The target is a helix-turn-helix transcriptional regulator from Pseudomonadota.

Target sequence: MKAIQLKMARAAVGLGVRELAELAGVTANTITRIENGADAKQSTLDALQAVLERDVIFLSDGETTSGGPGVRLRDKFGQGTE

Starting nanobody sequence: EVQLVESGGGLVEAGGSLRLSCVASGLTSGIKRMAWFRQVPGQEREFVSHITLLVSYTYYADSVKGRFTISRDNAKNAMYLQMNELKPDDTAVYYCAARVEGWDGDIKVEEVDFWGQGTQVTVSS

A model of the two together, with the target as the first chain:
């Protein structure tokens, strides 16, 4: 997960910075700094990604179509039973 | 374009429980969070609880924390408020609210995009 994808995913799921911080076990300042381009430990990025992956798929550069990194919402209700 | 319909209000004795429901219809795909507010006559609407519809995050006003539980059923476009250990001070009209933007912190009345008509909850001693 890249910093730009963090901001994309957070917006897509409708979470504020403090709400995501609480769910991921990090500080709100940590999220703000990452979204503004600061480096972060992989463990911090993994924690944020684990929360957001409940409803978001992270797409790498050129994955599924040409272009840079992106995000896609999962199914409307989050989990397919089929 | 979005309609919110509350149900489940009524009269209950102190210490009792009620479950409120709110069903959303219309163009609901843009809604990011839903909330409950309540109003006592002569006072401003008071925030009670909210829930986000994706990556579920719940938040409660201090006065109801531990007694009320907010939940949702996305398949039914429904939100619920389970109210336990009810007190006379919980007597109010309870309003369902919906919002298209996701922002941190308490939802202010002026930030609500859609309101329901309200359902009366009366707690007697």
């Amino acid at each position: 997960m890249k910093a730009i994808q963090l901001k994309m995913a957070r917006a897509a799921v409708g979470l504020g910075v403090r709400e995501l911080a609480e769910l991921a076990g990090v500080t709100a300042n940590t999220i703000t700094r990452i979204e503004n381009g600061a480096d972060a430990k992989q463990s911090t990025l993994d924690a944020l990604q684990a929360v957001l992956e409940r409803d978001v798929i992270f797409l790498s550069d050129g994955e599924t179509t040409s272009g840079g990194p992106g995000v896609r919402l999962r199914d409307k209700f989050g989990q397919g039973t089929e | 374009e979005v309609q919110l319909v509350e149900s489940g209000g009524g009269l209950v004795e102190a210490g009792g429980s009620l479950r409120l429901s709110c069903v959303a219809s219309g163009l609901t795909s843009g809604i990011k969070r839903m909330a409950w507010f309540r109003q006592v006559p002569g006072q401003e609407r008071e925030f009670v609880s909210h829930i986000t519809l994706l990556v579920s995050y719940t938040y409660y006003a201090d006065s109801v924390k531990g007694r009320f539980t907010i939940s949702r059923d996305n398949a039914k476009n429904a939100m619920y408020l389970q109210m336990n250990e009810l007190k006379p001070d919980d007597t109010a009209v309870y309003y369902c609210a919906a919002r298209v933007e996701g922002w941190d912190g308490d939802i202010k009345v002026e930030e609500v995009d859609f309101w329901g008509q309200g359902t009366q909850v009366t707690v007697s001693s």

All structures and effects on binding here are computed predictions, not measurements.

## Candidate 1: CDR3 positions 103 and 105

Q: What do the replacements W103A/G105L do for the binder?

A: It is predicted to bind more tightly, and both are kept. Glycine 105 only grazes target E19, whereas leucine rests against target R18 and hydrogen-bonds to E19 through its backbone. Binder D104 also gains a hydrogen bond to the E19 backbone, while position 103 stays in light contact. The loop probably sits more snugly, though neither replacement is tested alone.

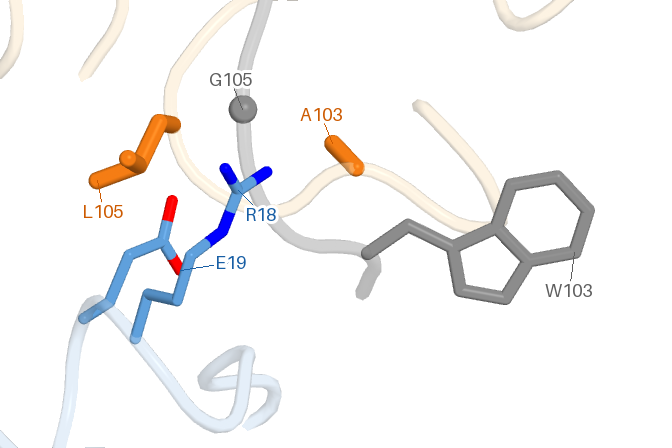
W103A/G105L beside target R18 and E19, with old side chains gray, new ones orange and target residues blue. Each close-up shows one of several predicted models, with close polar atoms joined by dashes; the text follows the consensus of the predictions, so the two can differ.

## Candidate 2: CDR2 positions 54 and 57

Q: How does L54M/Y57L compare with the best design so far?

A: It ranks far worse and is dropped, with no reliable bound arrangement. Beforehand, binder L54 lies against target V13 and D55, while Y57 covers target E19, E22 and L23 and hydrogen-bonds to E22. Leucine lacks tyrosine's ring and hydroxyl, a plausible cause, though L54M may contribute.

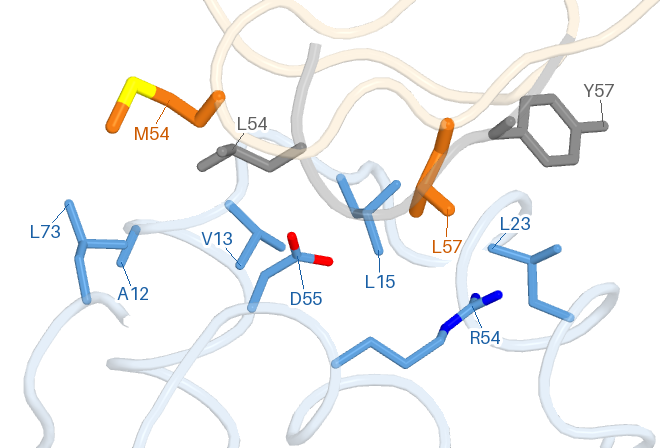
L54M/Y57L near target V13, L15, L23 and D55.

## Candidate 3: Neighbors in CDR2

Q: What about S56N/Y57K?

A: This ranks far worse, and its placement is uncertain. Binder S56 only brushes target L23, so suspicion falls on losing Y57. Lysine could complement the target's glutamates, but charge seems a poor substitute for a ring lying along their helix.

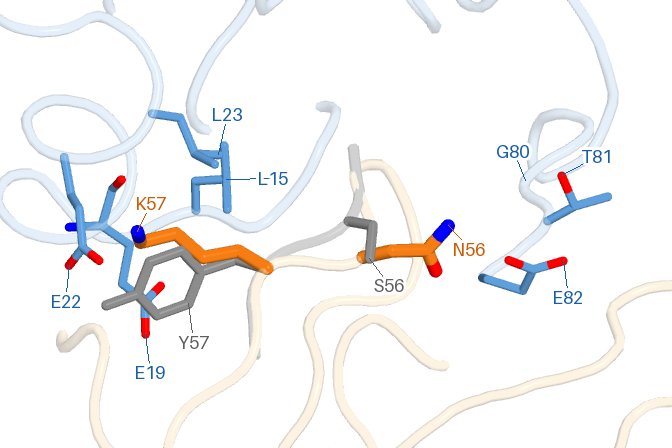
S56N/Y57K laid onto the earlier pose, near target E19, E22, L23 and E82.

## Candidate 4: Acid to amide

Q: What follows from T28S/D104N?

A: The candidate is predicted to bind more weakly. Binder D104 hydrogen-bonds to the backbone of target V17, R18 and E19 and forms a salt bridge with R18. Asparagine loses all of this, and binder L105 loses its bond to E19. Position 28 in CDR1 makes no lasting contact either way. Aspartate probably suits this spot because the start of a helix exposes backbone NH groups that favor negative charge.

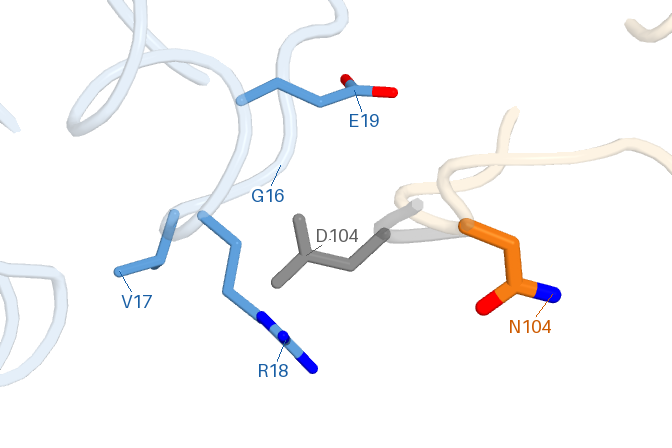
D104N beside target G16, V17, R18 and E19.

## Candidate 5: Positions 52 and 105

Q: Where does T52I/L105E land?

A: It ranks far worse, without a dependable model of the complex. Binder T52 lightly touches target G14 and L15, where isoleucine might crowd. Glutamate at 105 removes the leucine resting on target R18 and may be repelled by target E19. Either replacement could be responsible.

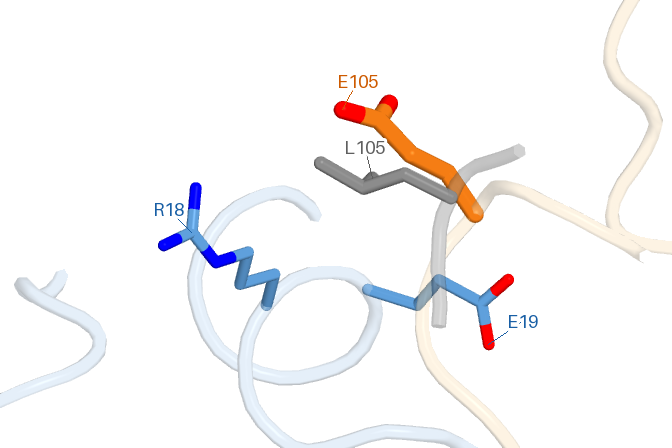
L105E beside target R18 and E19.

## Candidate 6: Prolines in CDR3

Q: How does the binder respond to A103P/D104P?

A: It ranks far worse and cannot be placed with confidence. The D104 carboxylate that holds the target backbone at V17 through E19 is gone, and consecutive prolines may also force the loop into another shape.

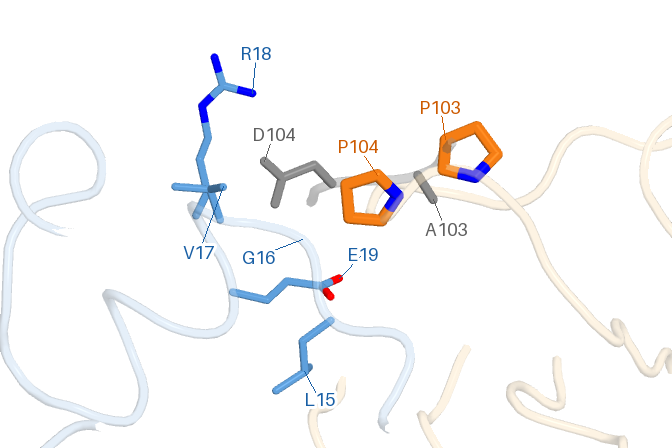
A103P/D104P beside target L15 through E19.

## Candidate 7: A longer acid

Q: What is the effect of L27A/D104E?

A: Predicted binding is weaker. Binder E104 still hydrogen-bonds to the backbone of target V17 and R18, but loses the R18 salt bridge and the bond to target E19. Position 27 has no stable contact before or after, so glutamate's extra length is the likelier cause.

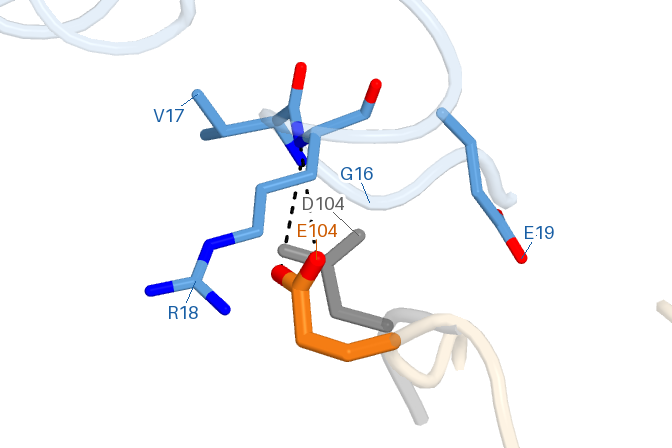
D104E near target V17, R18 and E19.

## Candidate 8: Glutamate in another pairing

Q: And if the pair is S29V/D104E?

A: This also ranks worse. Now binder E104 keeps the salt bridge with target R18 but loses the backbone bonds, and binder L105 lets go of target E19. Position 29 stays out of steady contact. Both glutamate candidates suggest that aspartate's shorter reach lets it satisfy backbone and arginine together.

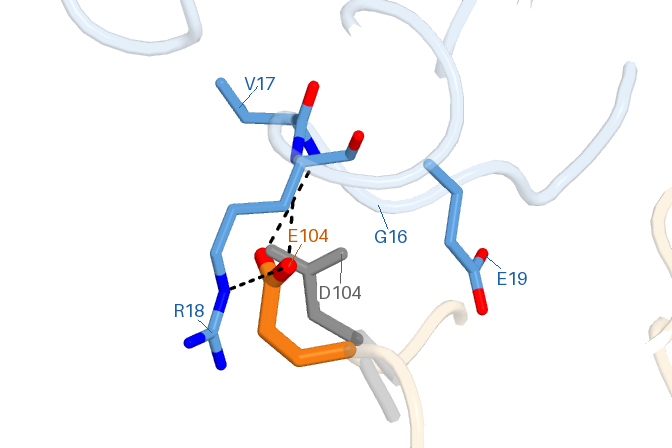
D104E alongside target G16 through E19.

## Candidate 9: Polar side chains in CDR2

Q: What does L53Q/S56D bring?

A: It ranks about the same and is not kept. Binder position 53 has no lasting contact with either side chain, and position 56 gives up only a faint touch on target L23, so little seems to be at stake.

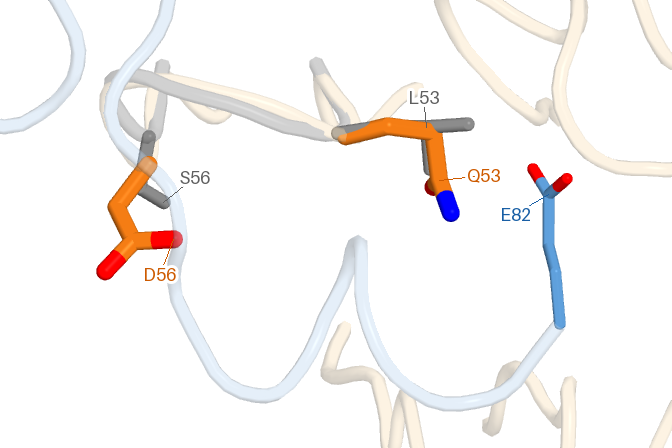
L53Q/S56D with target E82.

## Candidate 10: A ring at 53

Q: How does L53Y fare alone?

A: The ranking is essentially unchanged, and leucine stays. Neither side chain engages the target consistently, so the added ring apparently finds nothing to hold.

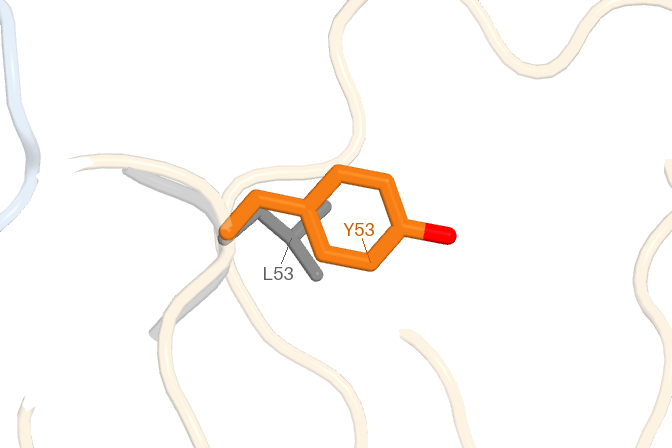
L53Y, with no target residue near enough to draw.

## Candidate 11: CDR2 positions 53 and 57

Q: What happens with L53F/Y57L?

A: The candidate ranks far worse, with no trustworthy pose. Since binder position 53 tolerates tyrosine, the likelier problem is removing Y57 from target E19, E22 and L23.

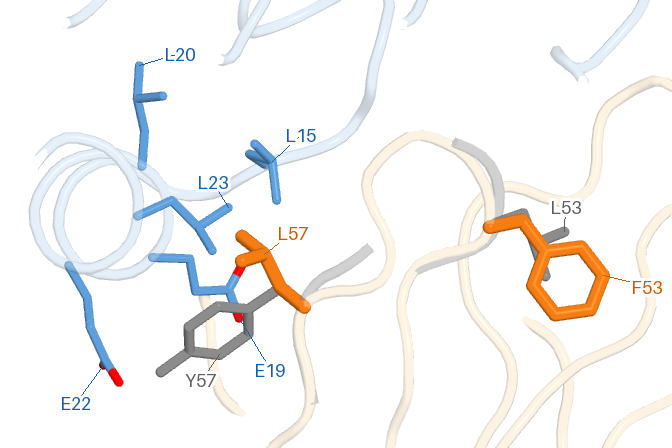
L53F/Y57L laid onto the earlier pose, near target E19, E22 and L23.

## Candidate 12: Methionine at 57

Q: What does Y57M do by itself?

A: It ranks far worse, leaving the binder's placement unresolved. This isolates position 57. Methionine is hydrophobic and flexible, but offers neither a flat face for the target helix nor a hydroxyl for target E22, which probably explains the loss.

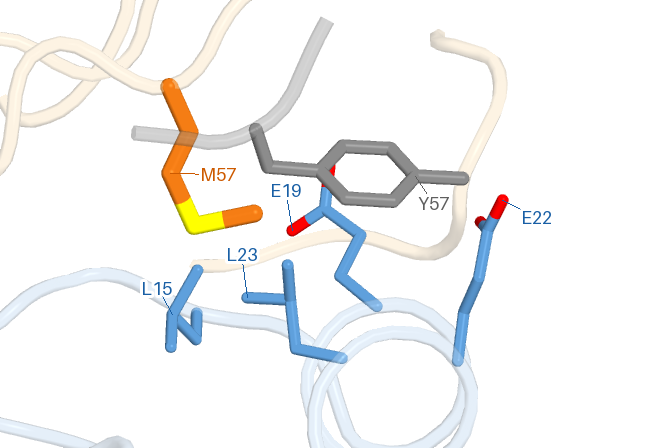
Y57M beside target L15, E19, E22 and L23.

## Candidate 13: Histidine at 57

Q: How does a different ring, Y57H, compare?

A: It too ranks far worse and yields no reliable complex. Histidine is aromatic and can hydrogen-bond, but may be too small to cover the helix and reach target E22 as tyrosine does.

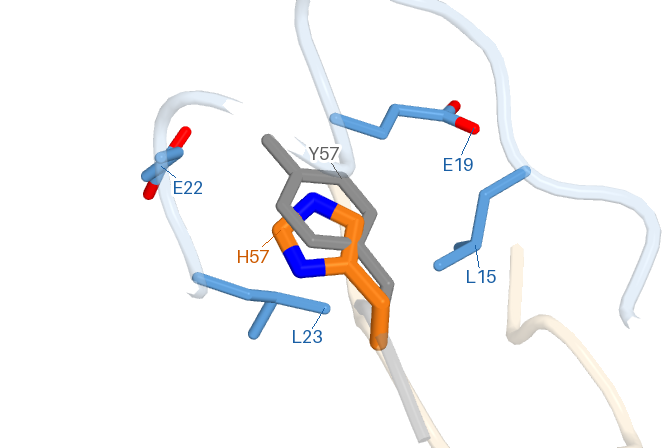
Y57H laid onto the earlier pose, beside target L15, E19, E22 and L23.

## Candidate 14: Positions 54 and 106

Q: What comes of L54Y/D106E?

A: It is predicted to bind more tightly and replaces candidate 1 as the best design so far. Binder Y54 keeps leucine's contacts with target V13 and D55 and extends to L73 and K76. Position 106 in CDR3 has no steady contact with either acid. Broader packing by the ring is the likely gain, although it is not isolated.

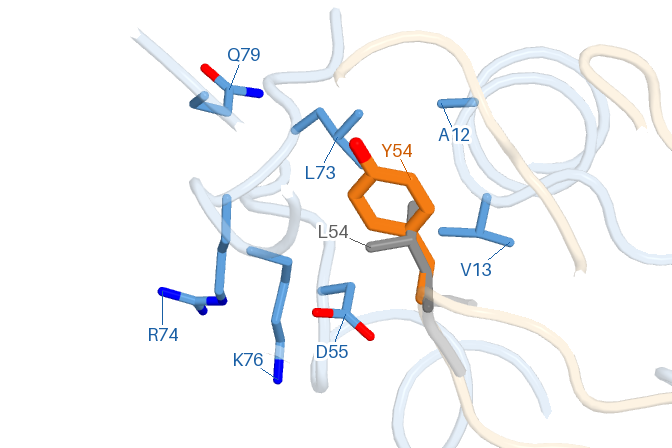
L54Y among target V13, D55, L73 and K76.

## Candidate 15: Lysines in CDR1 and CDR3

Q: How does R33K/L105K turn out?

A: It ranks about level and is set aside. Binder K33 retains the salt bridge with target E19 but loses arginine's hydrogen bond to the target G14 backbone. Binder K105 preserves leucine's contacts and adds a salt bridge with target E22. Elsewhere, binder K32 and Y57 gain contacts, while A103 loses a backbone hydrogen bond it has by now formed with target G16. Gains and losses may cancel.

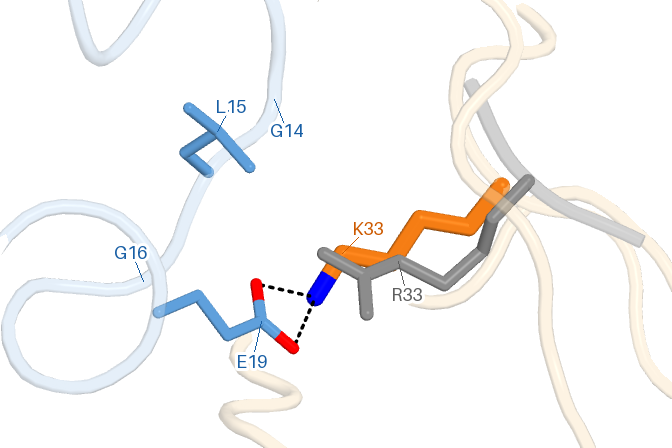
R33K near target G14 and E19.

## Candidate 16: CDR2 positions 50 and 53

Q: What should we expect from H50F/L53R?

A: It ranks better, and both replacements carry forward. Binder H50 hydrogen-bonds to target E19, which phenylalanine merely skims. Binder position 53 now lies against target F77, whether leucine or arginine. These contacts do not explain the improvement.

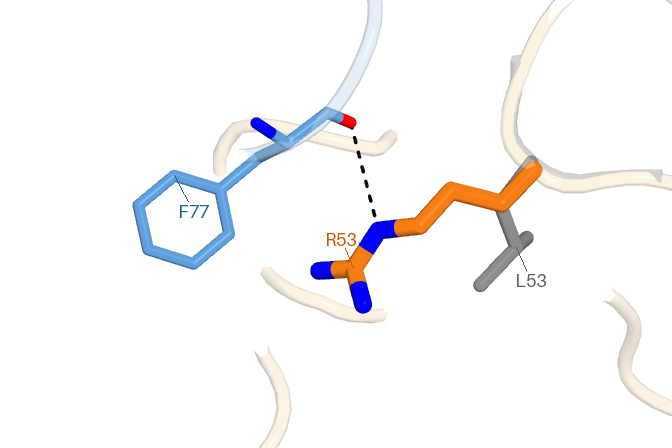
L53R beside target F77.

## Candidate 17: Leucine at 56

Q: Where does S56L leave the binder?

A: Predicted binding is tighter, and the replacement is kept. Serine rests against target E82, whereas leucine only grazes E82 and L23. The gains appear elsewhere: binder K32 meets target V13, and in the framework R72 forms a salt bridge with target E82 while D73 contacts target G80. The benefit may be indirect, through a shift in how the partners sit together.

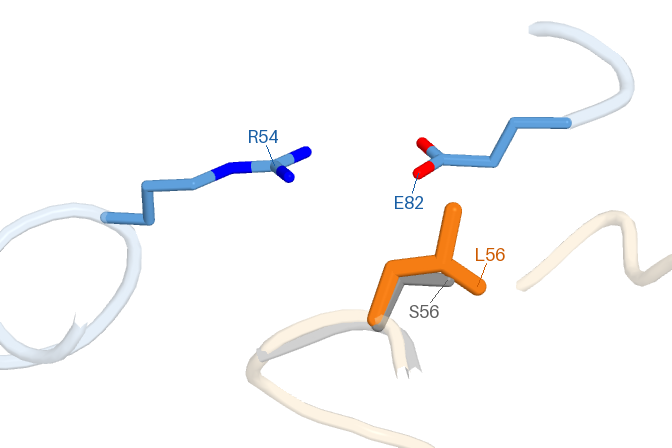
S56L near target R54 and E82.

## Candidate 18: Positions 54 and 102

Q: What is the result of Y54K/G102L?

A: It ranks far worse, with no convincing bound arrangement. Lysine removes the binder ring that spans target V13, D55, L73 and F77, a largely hydrophobic patch. Binder G102 just brushes target G14, and leucine there might crowd the site or strain CDR3. The two effects cannot be separated.

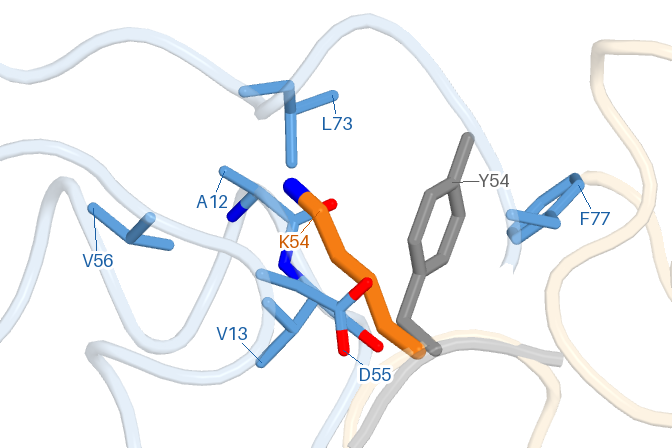
Y54K laid onto the earlier pose, near target V13, D55, L73 and F77.

## Candidate 19: Threonine at 109

Q: How does V109T compare?

A: It ranks about the same and is not adopted. This CDR3 position has no persistent target contact with either side chain, and the two are similar in shape.

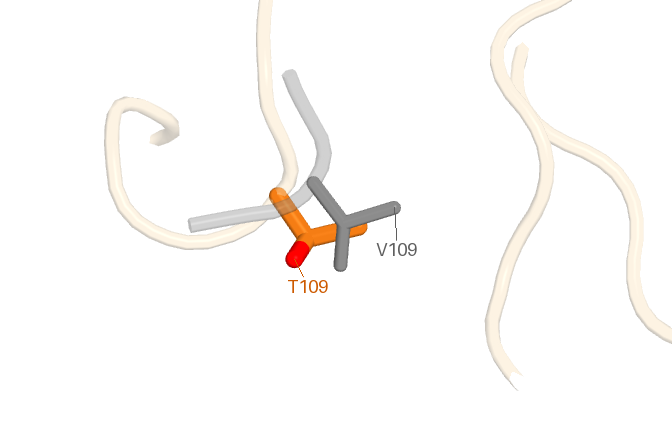
V109T, with no target residue close enough to appear.

## The resulting design

The best design overall is candidate 17, carrying H50F/L53R/L54Y/S56L/W103A/G105L/D106E. It ranks far better than the start, and its interface is predicted with confidence.

Final sequence: EVQLVESGGGLVEAGGSLRLSCVASGLTSGIKRMAWFRQVPGQEREFVSFITRYVLYTYYADSVKGRFTISRDNAKNAMYLQMNELKPDDTAVYYCAARVEGADLEIKVEEVDFWGQGTQVTVSS

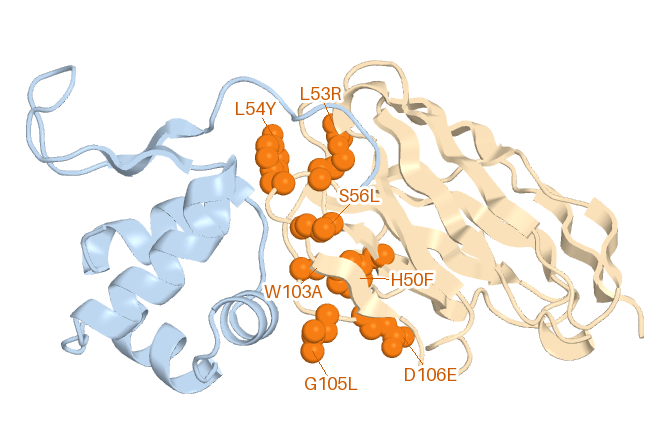
The final complex, with the target pale blue, the binder pale orange and side chains that differ from the start as orange spheres.

## What this target wants from a binder

The predictions favor tyrosine at binder position 57, lying along target E19, E22 and L23, and aspartate at 104, holding the start of that helix and pairing with target R18. They also favor tyrosine at 54 over target V13, L73 and F77, and a side chain such as leucine at 105 against R18, though each arrives with a second replacement.

Around these, binder R33 links target G14 and E19, and binder V55 supplies hydrophobic packing on target V13, L15 and V51. Leucine at 56 is favored, perhaps by helping the framework meet the target's tail.

The predictions argue against replacing binder Y57, or neutralizing or lengthening D104. Paired replacements also cast doubt on prolines at 103 and 104, an acid at 105 and lysine at 54. Position 53 accepts varied side chains, and changes confined to positions with little target contact leave the ranking about where it is.